Side-chain swaps in a nanobody designed against YneP

An arginine projecting from a loop marked the chosen site on YneP, a putative acyl-CoA thioesterase from Bacillales. Together with nearby lysines and another arginine, it gave the site a positive charge around a small nonpolar patch of proline and valines. All structures and effects on binding described here were inferred by computation, and none was observed experimentally.

Target sequence: MLTTESKLRVRYSETDQMSIVHHSEYVKWFEVGRTDYIRELDQTYADIEKAGFYLPVINVNVSYKSPAKYDEFIIIKSSIAEYNGVRIKFFYQAVRESDGEVLAEGSSEHCWTTTAMRPVKLSKAWPELHHILLKNMEE

Starting nanobody: QVQLVESGGGLVQAGGSLRLSCAASGFTVSNSDMYWYRQAPGKEREWVAAIWSDGGSTEYADSVKGRFTISRDNAKNTVYLQMNSLKPEDTAVYYCYVDLDSVYWGQGTQVTVSA

In silico complex, binder last:
């Protein structure tokens, strides 16, 4: 199973008066993690669109465990949790680099579509990517 | 000439069931990916269910999963949508859809779910 790590530094603009990260920033950090995951598959969102597909977000979940603060380094760990050929679900952990504490966990669910937003089954529409996704879920 | 004809719509009480049919001609249903869409008043048309030509695997929108079942009868060249546990939110015109050499829609069948 492929797990990617994306390192980022908490920026001052992402924090409140007590230097604590606003809860909405985690969704943006998870997007960074997902983008890096897809790049590890030798793809980008631009490559996917050029191939005739979209991967719209259906939902996002975040569970907050401990606060992150200004100037901490955060590791976003990203992996595929579920994939059935049409829908894909990513799992994320935000971890403080200095002590390994899990600060937040989350998931996002997506549907593979054409650029006209019609759901597609990748095993038919894009077999090569389908097999790459399955391989990176296993073991 | 490709044609899709939906039927089976009507008025039903919340919690009730309906079965929609999409009779197809001009192509073979089993060789095609077939879809149901719906459009509520004042809303954009939305995808509901799909049945794939790969041996009949299916997928559903989250709002209907567990309540609706798409199926097909290859001998009748017909696709069905079994709708159970209907809710007022399911009120819409339901359309059958296929993408072949071009996009084809049926004329639609009205489903109205009363509270």
């Amino acid at each position: 199973m492929l797990t990617t790590e994306s390192k980022l530094r908490v920026r001052y603009s992402e924090t409140d008066q007590m230097s604590i990260v606003h809860h909405s920033e985690y969704v943006k950090w998870f997007e960074v993690g997902r983008t890096d995951y897809i790049r590890e598959l030798d793809q980008t969102y631009a490559d996917i669109e050029k191939a005739g597909f979209y991967l719209p977000v259906i939902n996002v979940n975040v569970s907050y465990k401990s606060p992150a603060k200004y100037d901490e380094f955060i590791i976003i760990k990203s992996s595929i949790a579920e994939y059935n050929g049409v829908r894909i679900k990513f799992f994320y952990q935000a971890v403080r680099e200095s002590d390994g504490e899990v600060l937040a966990e989350g998931s996002s669910e997506h549907c593979w579509t054409t650029t006209a937003m019609r759901p597609v089954k990748l095993s038919k529409a894009w077999p090569e990517l389908h097999h790459i996704l399955l391989k990176n879920m296993e073991e | 000439q490709v044609q899709l004809v939906e039927s089976g719509g009507g008025l039903v009480q919340a919690g009730g069931s309906l079965r929609l049919s999409c009779a197809a001609s001009g192509f073979t249903v089993s060789n095609s990916d077939m879809y149901w869409y719906r459009q509520a008043p004042g809303k954009e048309r939305e995808w509901v269910a799909a049945i794939w030509s790969d041996g009949g695997s299916t997928e559903y929108a989250d709002s209907v999963k567990g309540r609706f079942t798409i199926s097909r009868d290859n001998a009748k060249n017909t696709v069905y949508l079994q709708m159970n546990s209907l809710k007022p939110e399911d009120t819409a015109v339901y359309y059958c859809y296929v993408d072949l050499d071009s996009v084809y829609w049926g004329q639609g069948t009205q489903v109205t779910v009363s509270a």

Residues were numbered sequentially along each chain, without an antibody scheme. In the starting model, the target's loop arginine, Arg118, was met by binder Tyr35, Tyr97 and Asp99. Binder Trp47 and Trp52 covered the nonpolar patch, while acidic and polar side chains faced target Arg87, Lys121 and Lys124.

Variant 1. Y97L, in CDR3, was predicted to strengthen binding relative to the starting design. The tyrosine had hydrogen-bonded to target Arg118 and lain against it, whereas leucine only grazed it. Elsewhere, binder Trp52 gained contact with target Pro119, and binder Asp99 settled against Arg118. The smaller side chain may have let its neighbours fit more closely, outweighing the lost hydrogen bond. This variant became the current lead.

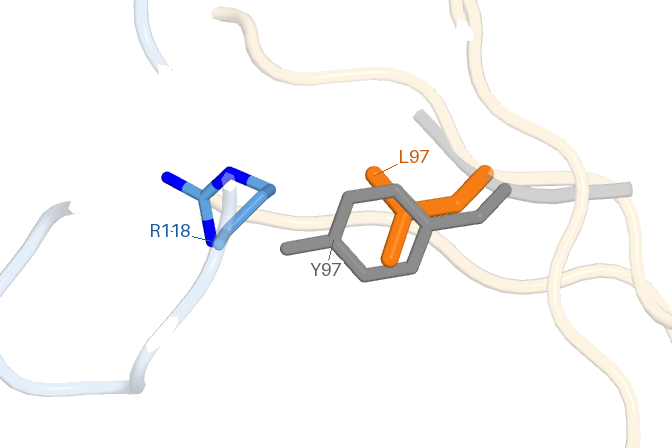
Y97L beside target Arg118, with the old side chain in gray, the new one in orange and the target in blue. These views use one predicted model apiece and draw its polar contacts as dashes; a bond that most other predictions lack is treated as absent in the text.

Variant 2. With S57Q in CDR2, the design ranked about the same as the current lead. Glutamine kept the serine's hydrogen bond to target Lys121, rested against that lysine and reached the backbone of target Asn84 with a new hydrogen bond. Binder Asp54 also gained contacts with target Lys121 and Lys124. The cost of ordering a longer side chain may have offset these additions, and the swap was set aside.

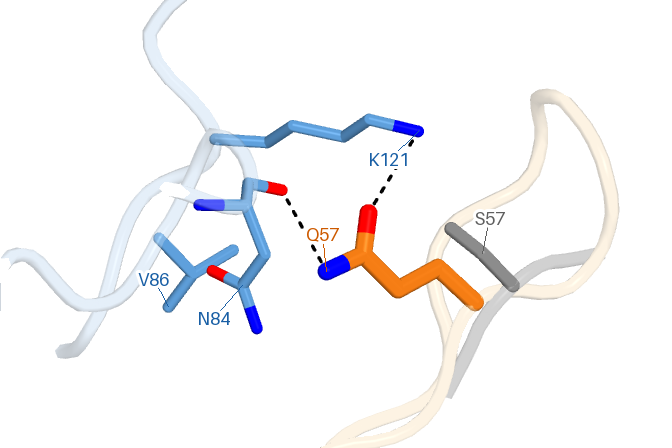
S57Q with target Asn84, Val86 and Lys121.

Variant 3. The CDR3 swap D99S was predicted to destabilize the complex severely. Aspartate had lain against target Arg118 and formed a salt bridge with it, but the serine variant could not be placed reliably on the target. Leaving that arginine without a negative partner was the likely cause. The current lead stood.

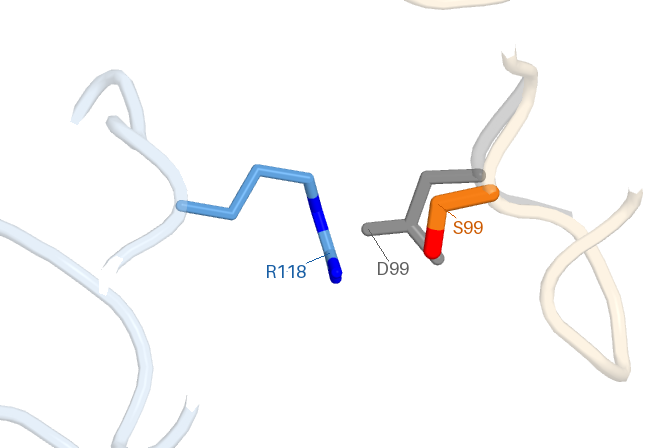
D99S laid onto the earlier design's pose, near target Arg118.

Variant 4. S53V, D54E and E59G, made together in CDR2, ranked far worse. In the current lead, Ser53 hydrogen-bonded to target Lys124, Asp54 paired with target Lys121, and Glu59 engaged target Asn84, Val86 and Arg87, the last through a salt bridge. No dependable binding geometry emerged for the variant, which was dropped. Valine removed a hydroxyl, glutamate lengthened an acid's reach and glycine removed an acidic side chain altogether, but their effects could not be separated.

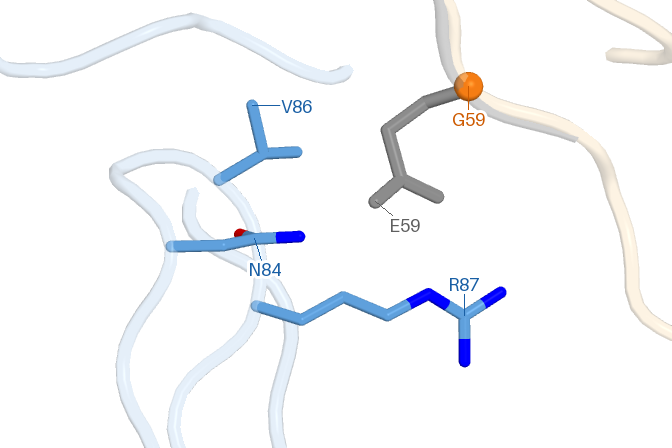
E59G superimposed on the earlier design's pose, with target Asn84, Val86 and Arg87.

Variant 5. V103I, in CDR3, left predicted binding essentially unchanged. Valine and isoleucine each only brushed target Arg118, so slightly more hydrocarbon apparently offered little to this charged neighbour. The swap was not kept.

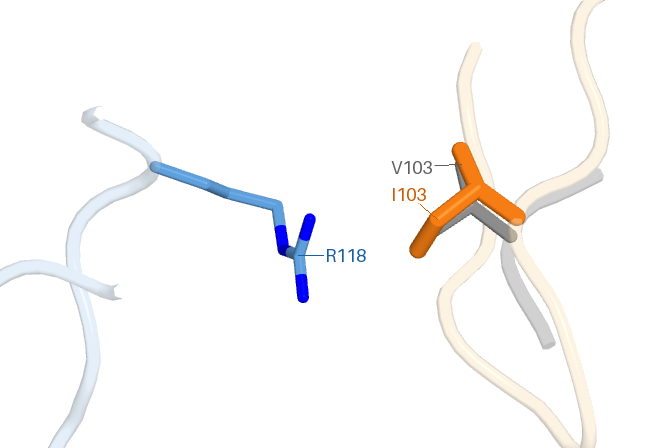
V103I near target Arg118.

Variant 6. The nanobody carrying G55D in CDR2 was expected to be a stronger binder. Glycine had made no consistent contact with the target, while aspartate formed a salt bridge with target Lys121, already a partner of binder Asp54. The added attraction plausibly explained the gain, which came even though binder Asp62 now sat near the similarly charged target Glu109. G55D joined Y97L in the current lead.

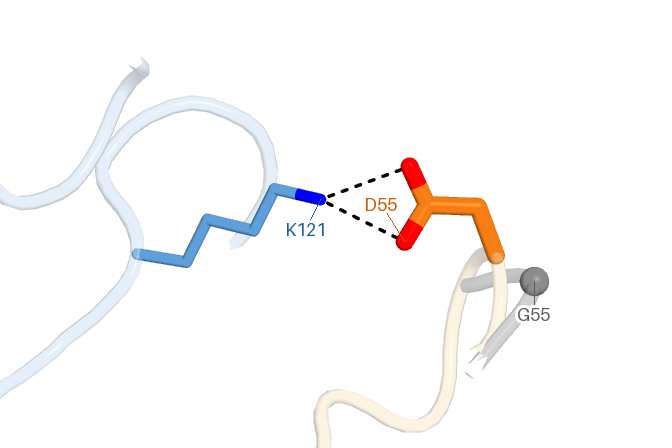
G55D with target Lys121.

Variant 7. Combining M34S in CDR1, S53N in CDR2 and L97F in CDR3 was predicted to weaken binding. Position 34 had no lasting target contact in either form, asparagine preserved the hydrogen bond to target Lys124, and phenylalanine leaned on target Arg118 more than leucine had. However, binder Tyr35 and Trp52 both lost their packing against target Pro119. That loss may have driven the result, though it could not be traced to one swap. None was retained.

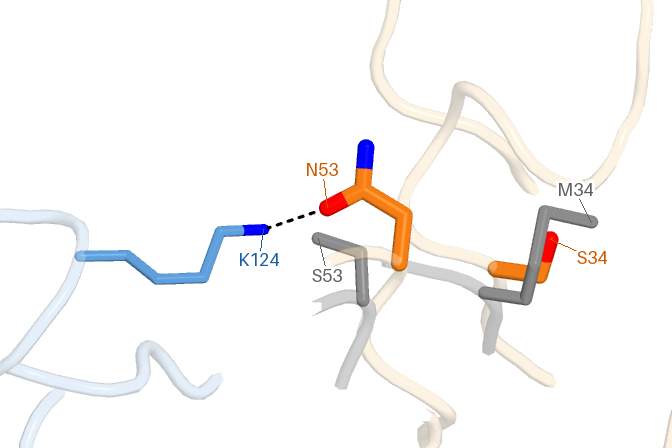
S53N and M34S, shown with target Lys124.

Variant 8. D99A ranked far worse than the current lead and was not adopted. Alanine removed the carboxylate that had paired with target Arg118, and the modelled complex became uncertain. As with serine, the result suggested that the arginine needed a nearby countercharge.

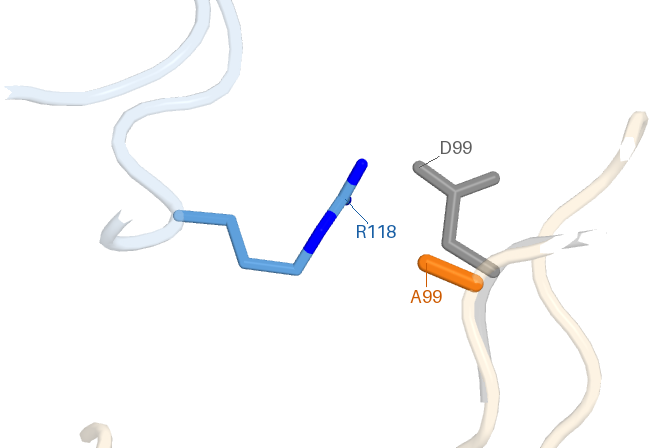
D99A overlaid on the earlier design's pose, beside target Arg118.

Variant 9. Predicted stability of the complex was about the same after V103D. Where valine had scarcely reached target Arg118, aspartate formed a salt bridge, and binder Leu97 also came to rest against the arginine. Because binder Asp99 already supplied a countercharge, another acid may have been redundant. The current lead was unchanged.

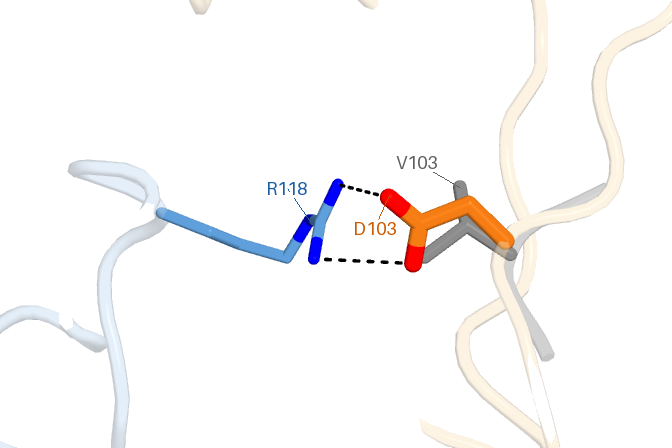
V103D with target Arg118.

Variant 10. N31D, in CDR1, ranked about level with the current lead. Asparagine had no persistent target contact, and aspartate made only a glancing one with target Lys124. The new charge probably lay too far out to matter, and it was not carried forward.

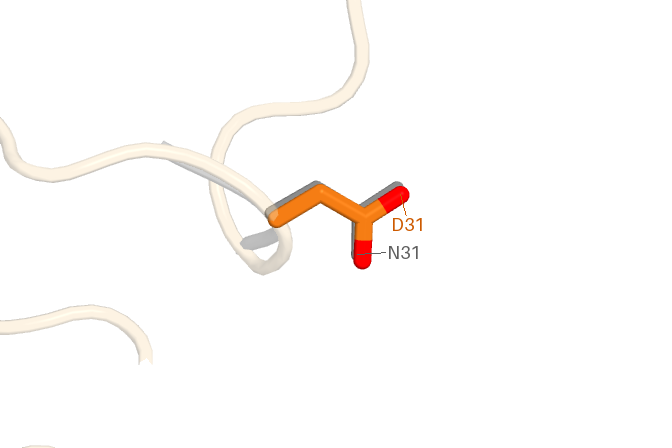
N31D, with no target residue close enough to be drawn.

Variant 11. A design bearing M34S, L97Y and V103F was expected to be a much weaker binder. The restored tyrosine regained its hydrogen bond and packing with target Arg118, phenylalanine hardly met that arginine, and position 34 again lacked a regular target contact. Binder Tyr35 lost its packing against target Pro119. Variant 7 had shared this loss, along with M34S and an aromatic residue at 97, so either crowding at 97 or removal of a methionine that usually faces the domain's core could have contributed. The combination was discarded.

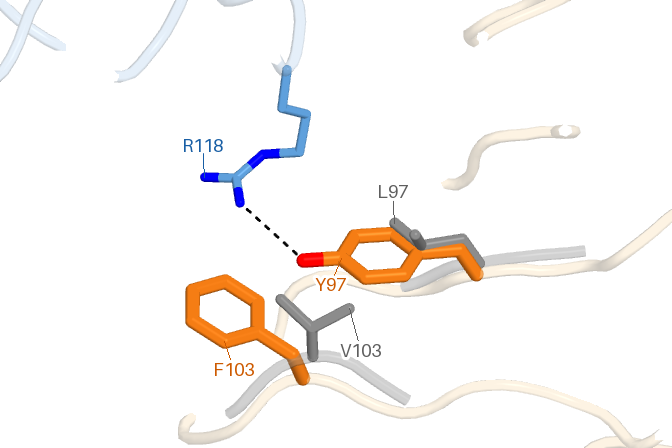
L97Y and V103F near target Arg118.

Variant 12. D99Y was predicted to weaken binding greatly and was rejected. The aspartate's salt bridge to target Arg118 was no longer possible, and no trustworthy placement was found. Although aromatic rings can stack on arginine, tyrosine apparently could not stand in for the charge here.

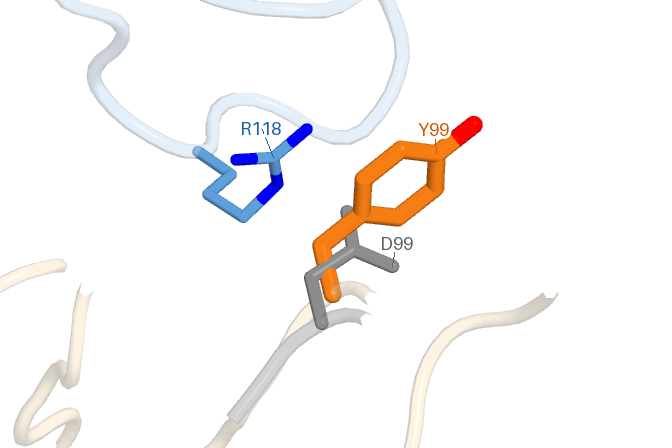
D99Y laid onto the earlier design's pose, with target Arg118.

Variant 13. Together, S57Q, D99A and V103D were predicted to stabilize the complex. Ala99 still lay against target Arg118, while Asp103, unlike the valine before it, pressed against the arginine and took over the salt bridge. Binder Tyr35 gained a hydrogen bond to the same residue. Gln57 kept the hydrogen bond to target Lys121 and added one to the backbone of target Asn84. Singly, D99A had ranked far worse and the other swaps had made little difference. This suggested that Arg118 needed an acidic partner but could accept it from either position, although the source of the net gain was not isolated. All three swaps entered the current lead.

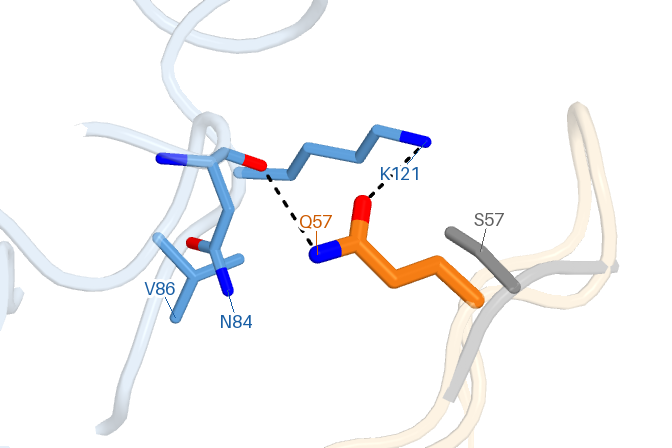
S57Q beside target Asn84, Val86 and Lys121.

Variant 14. D33R, in CDR1, ranked far worse. Aspartate had formed a salt bridge with target Lys124, and with arginine the nanobody had no well-defined position on the target. The reversal presumably turned attraction into repulsion while adding bulk. Asp33 was retained.

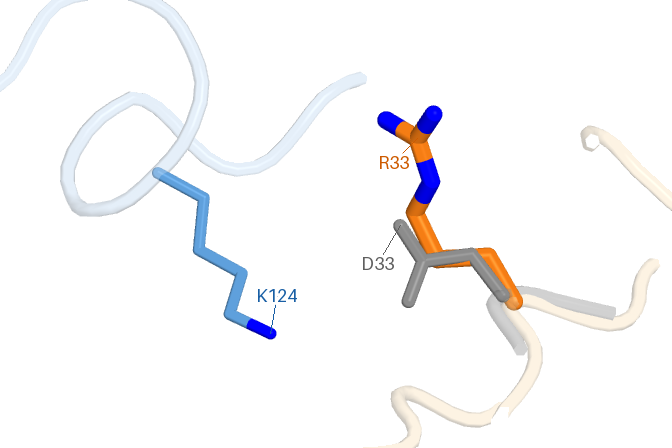
D33R near target Lys124.

Variant 15. The CDR2 swap S53Q was predicted to destabilize the complex. Glutamine hydrogen-bonded to target Lys124 as serine had, but neighbouring binder Asp54 lost its contact with that lysine. The longer side chain may have held the lysine farther from the loop. Ser53 stayed in place.

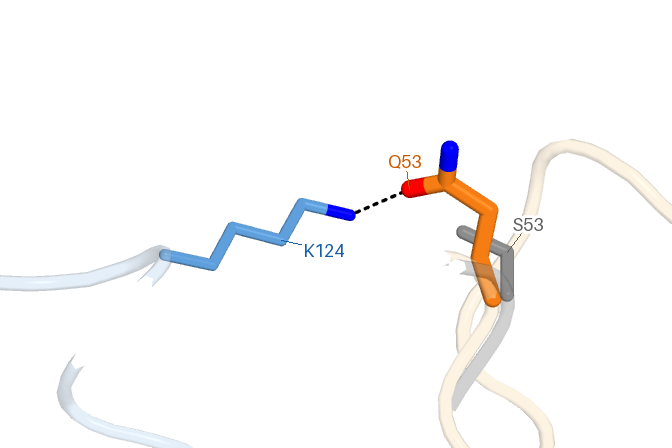
S53Q with target Lys124.

The best design overall was variant 13, which carried Y97L, G55D, S57Q, D99A and V103D. It ranked far better than the starting nanobody, and its interface was predicted with confidence.

Final nanobody: QVQLVESGGGLVQAGGSLRLSCAASGFTVSNSDMYWYRQAPGKEREWVAAIWSDDGQTEYADSVKGRFTISRDNAKNTVYLQMNSLKPEDTAVYYCLVALDSDYWGQGTQVTVSA

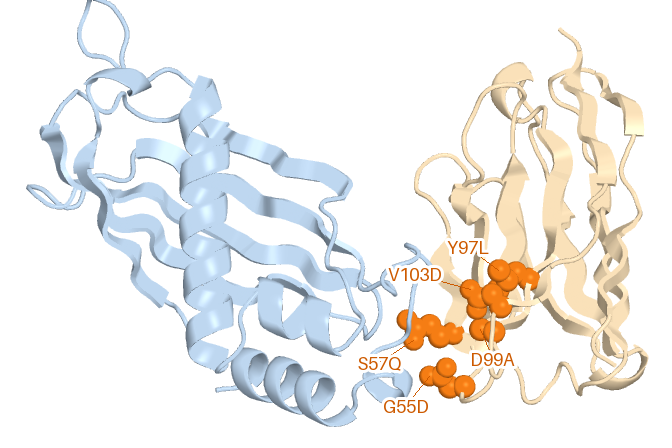
The whole final complex, with the target in pale blue, the binder in pale orange and the side chains that differ from the start as orange spheres.

Overall, the predictions favored a binder that surrounded an aromatic centre with acids matched to the target's basic residues. Binder Tyr35, Trp47 and Trp52 covered target Pro119, with Trp52 extending over Val86, Val120 and Lys121, although these aromatics were never swapped. Among the binder's acids, Asp33 met target Lys124, Asp54 and Asp55 met Lys121, and Glu59 and Asp62 met Arg87. Target Arg118 called for an aspartate at binder position 99 or 103, and the best arrangement combined Asp103 with Ala99 and a hydrogen-bonding Gln57. Leucine was preferred to tyrosine at 97, and serine to glutamine at 53.

The predictions disfavored leaving Arg118 without an acid, placing a positive charge at binder position 33, and combinations that stripped polar groups from CDR2 or loosened the packing on Pro119. Extra acids brought no predicted benefit at the fringe of the site or beside an Arg118 that was already paired.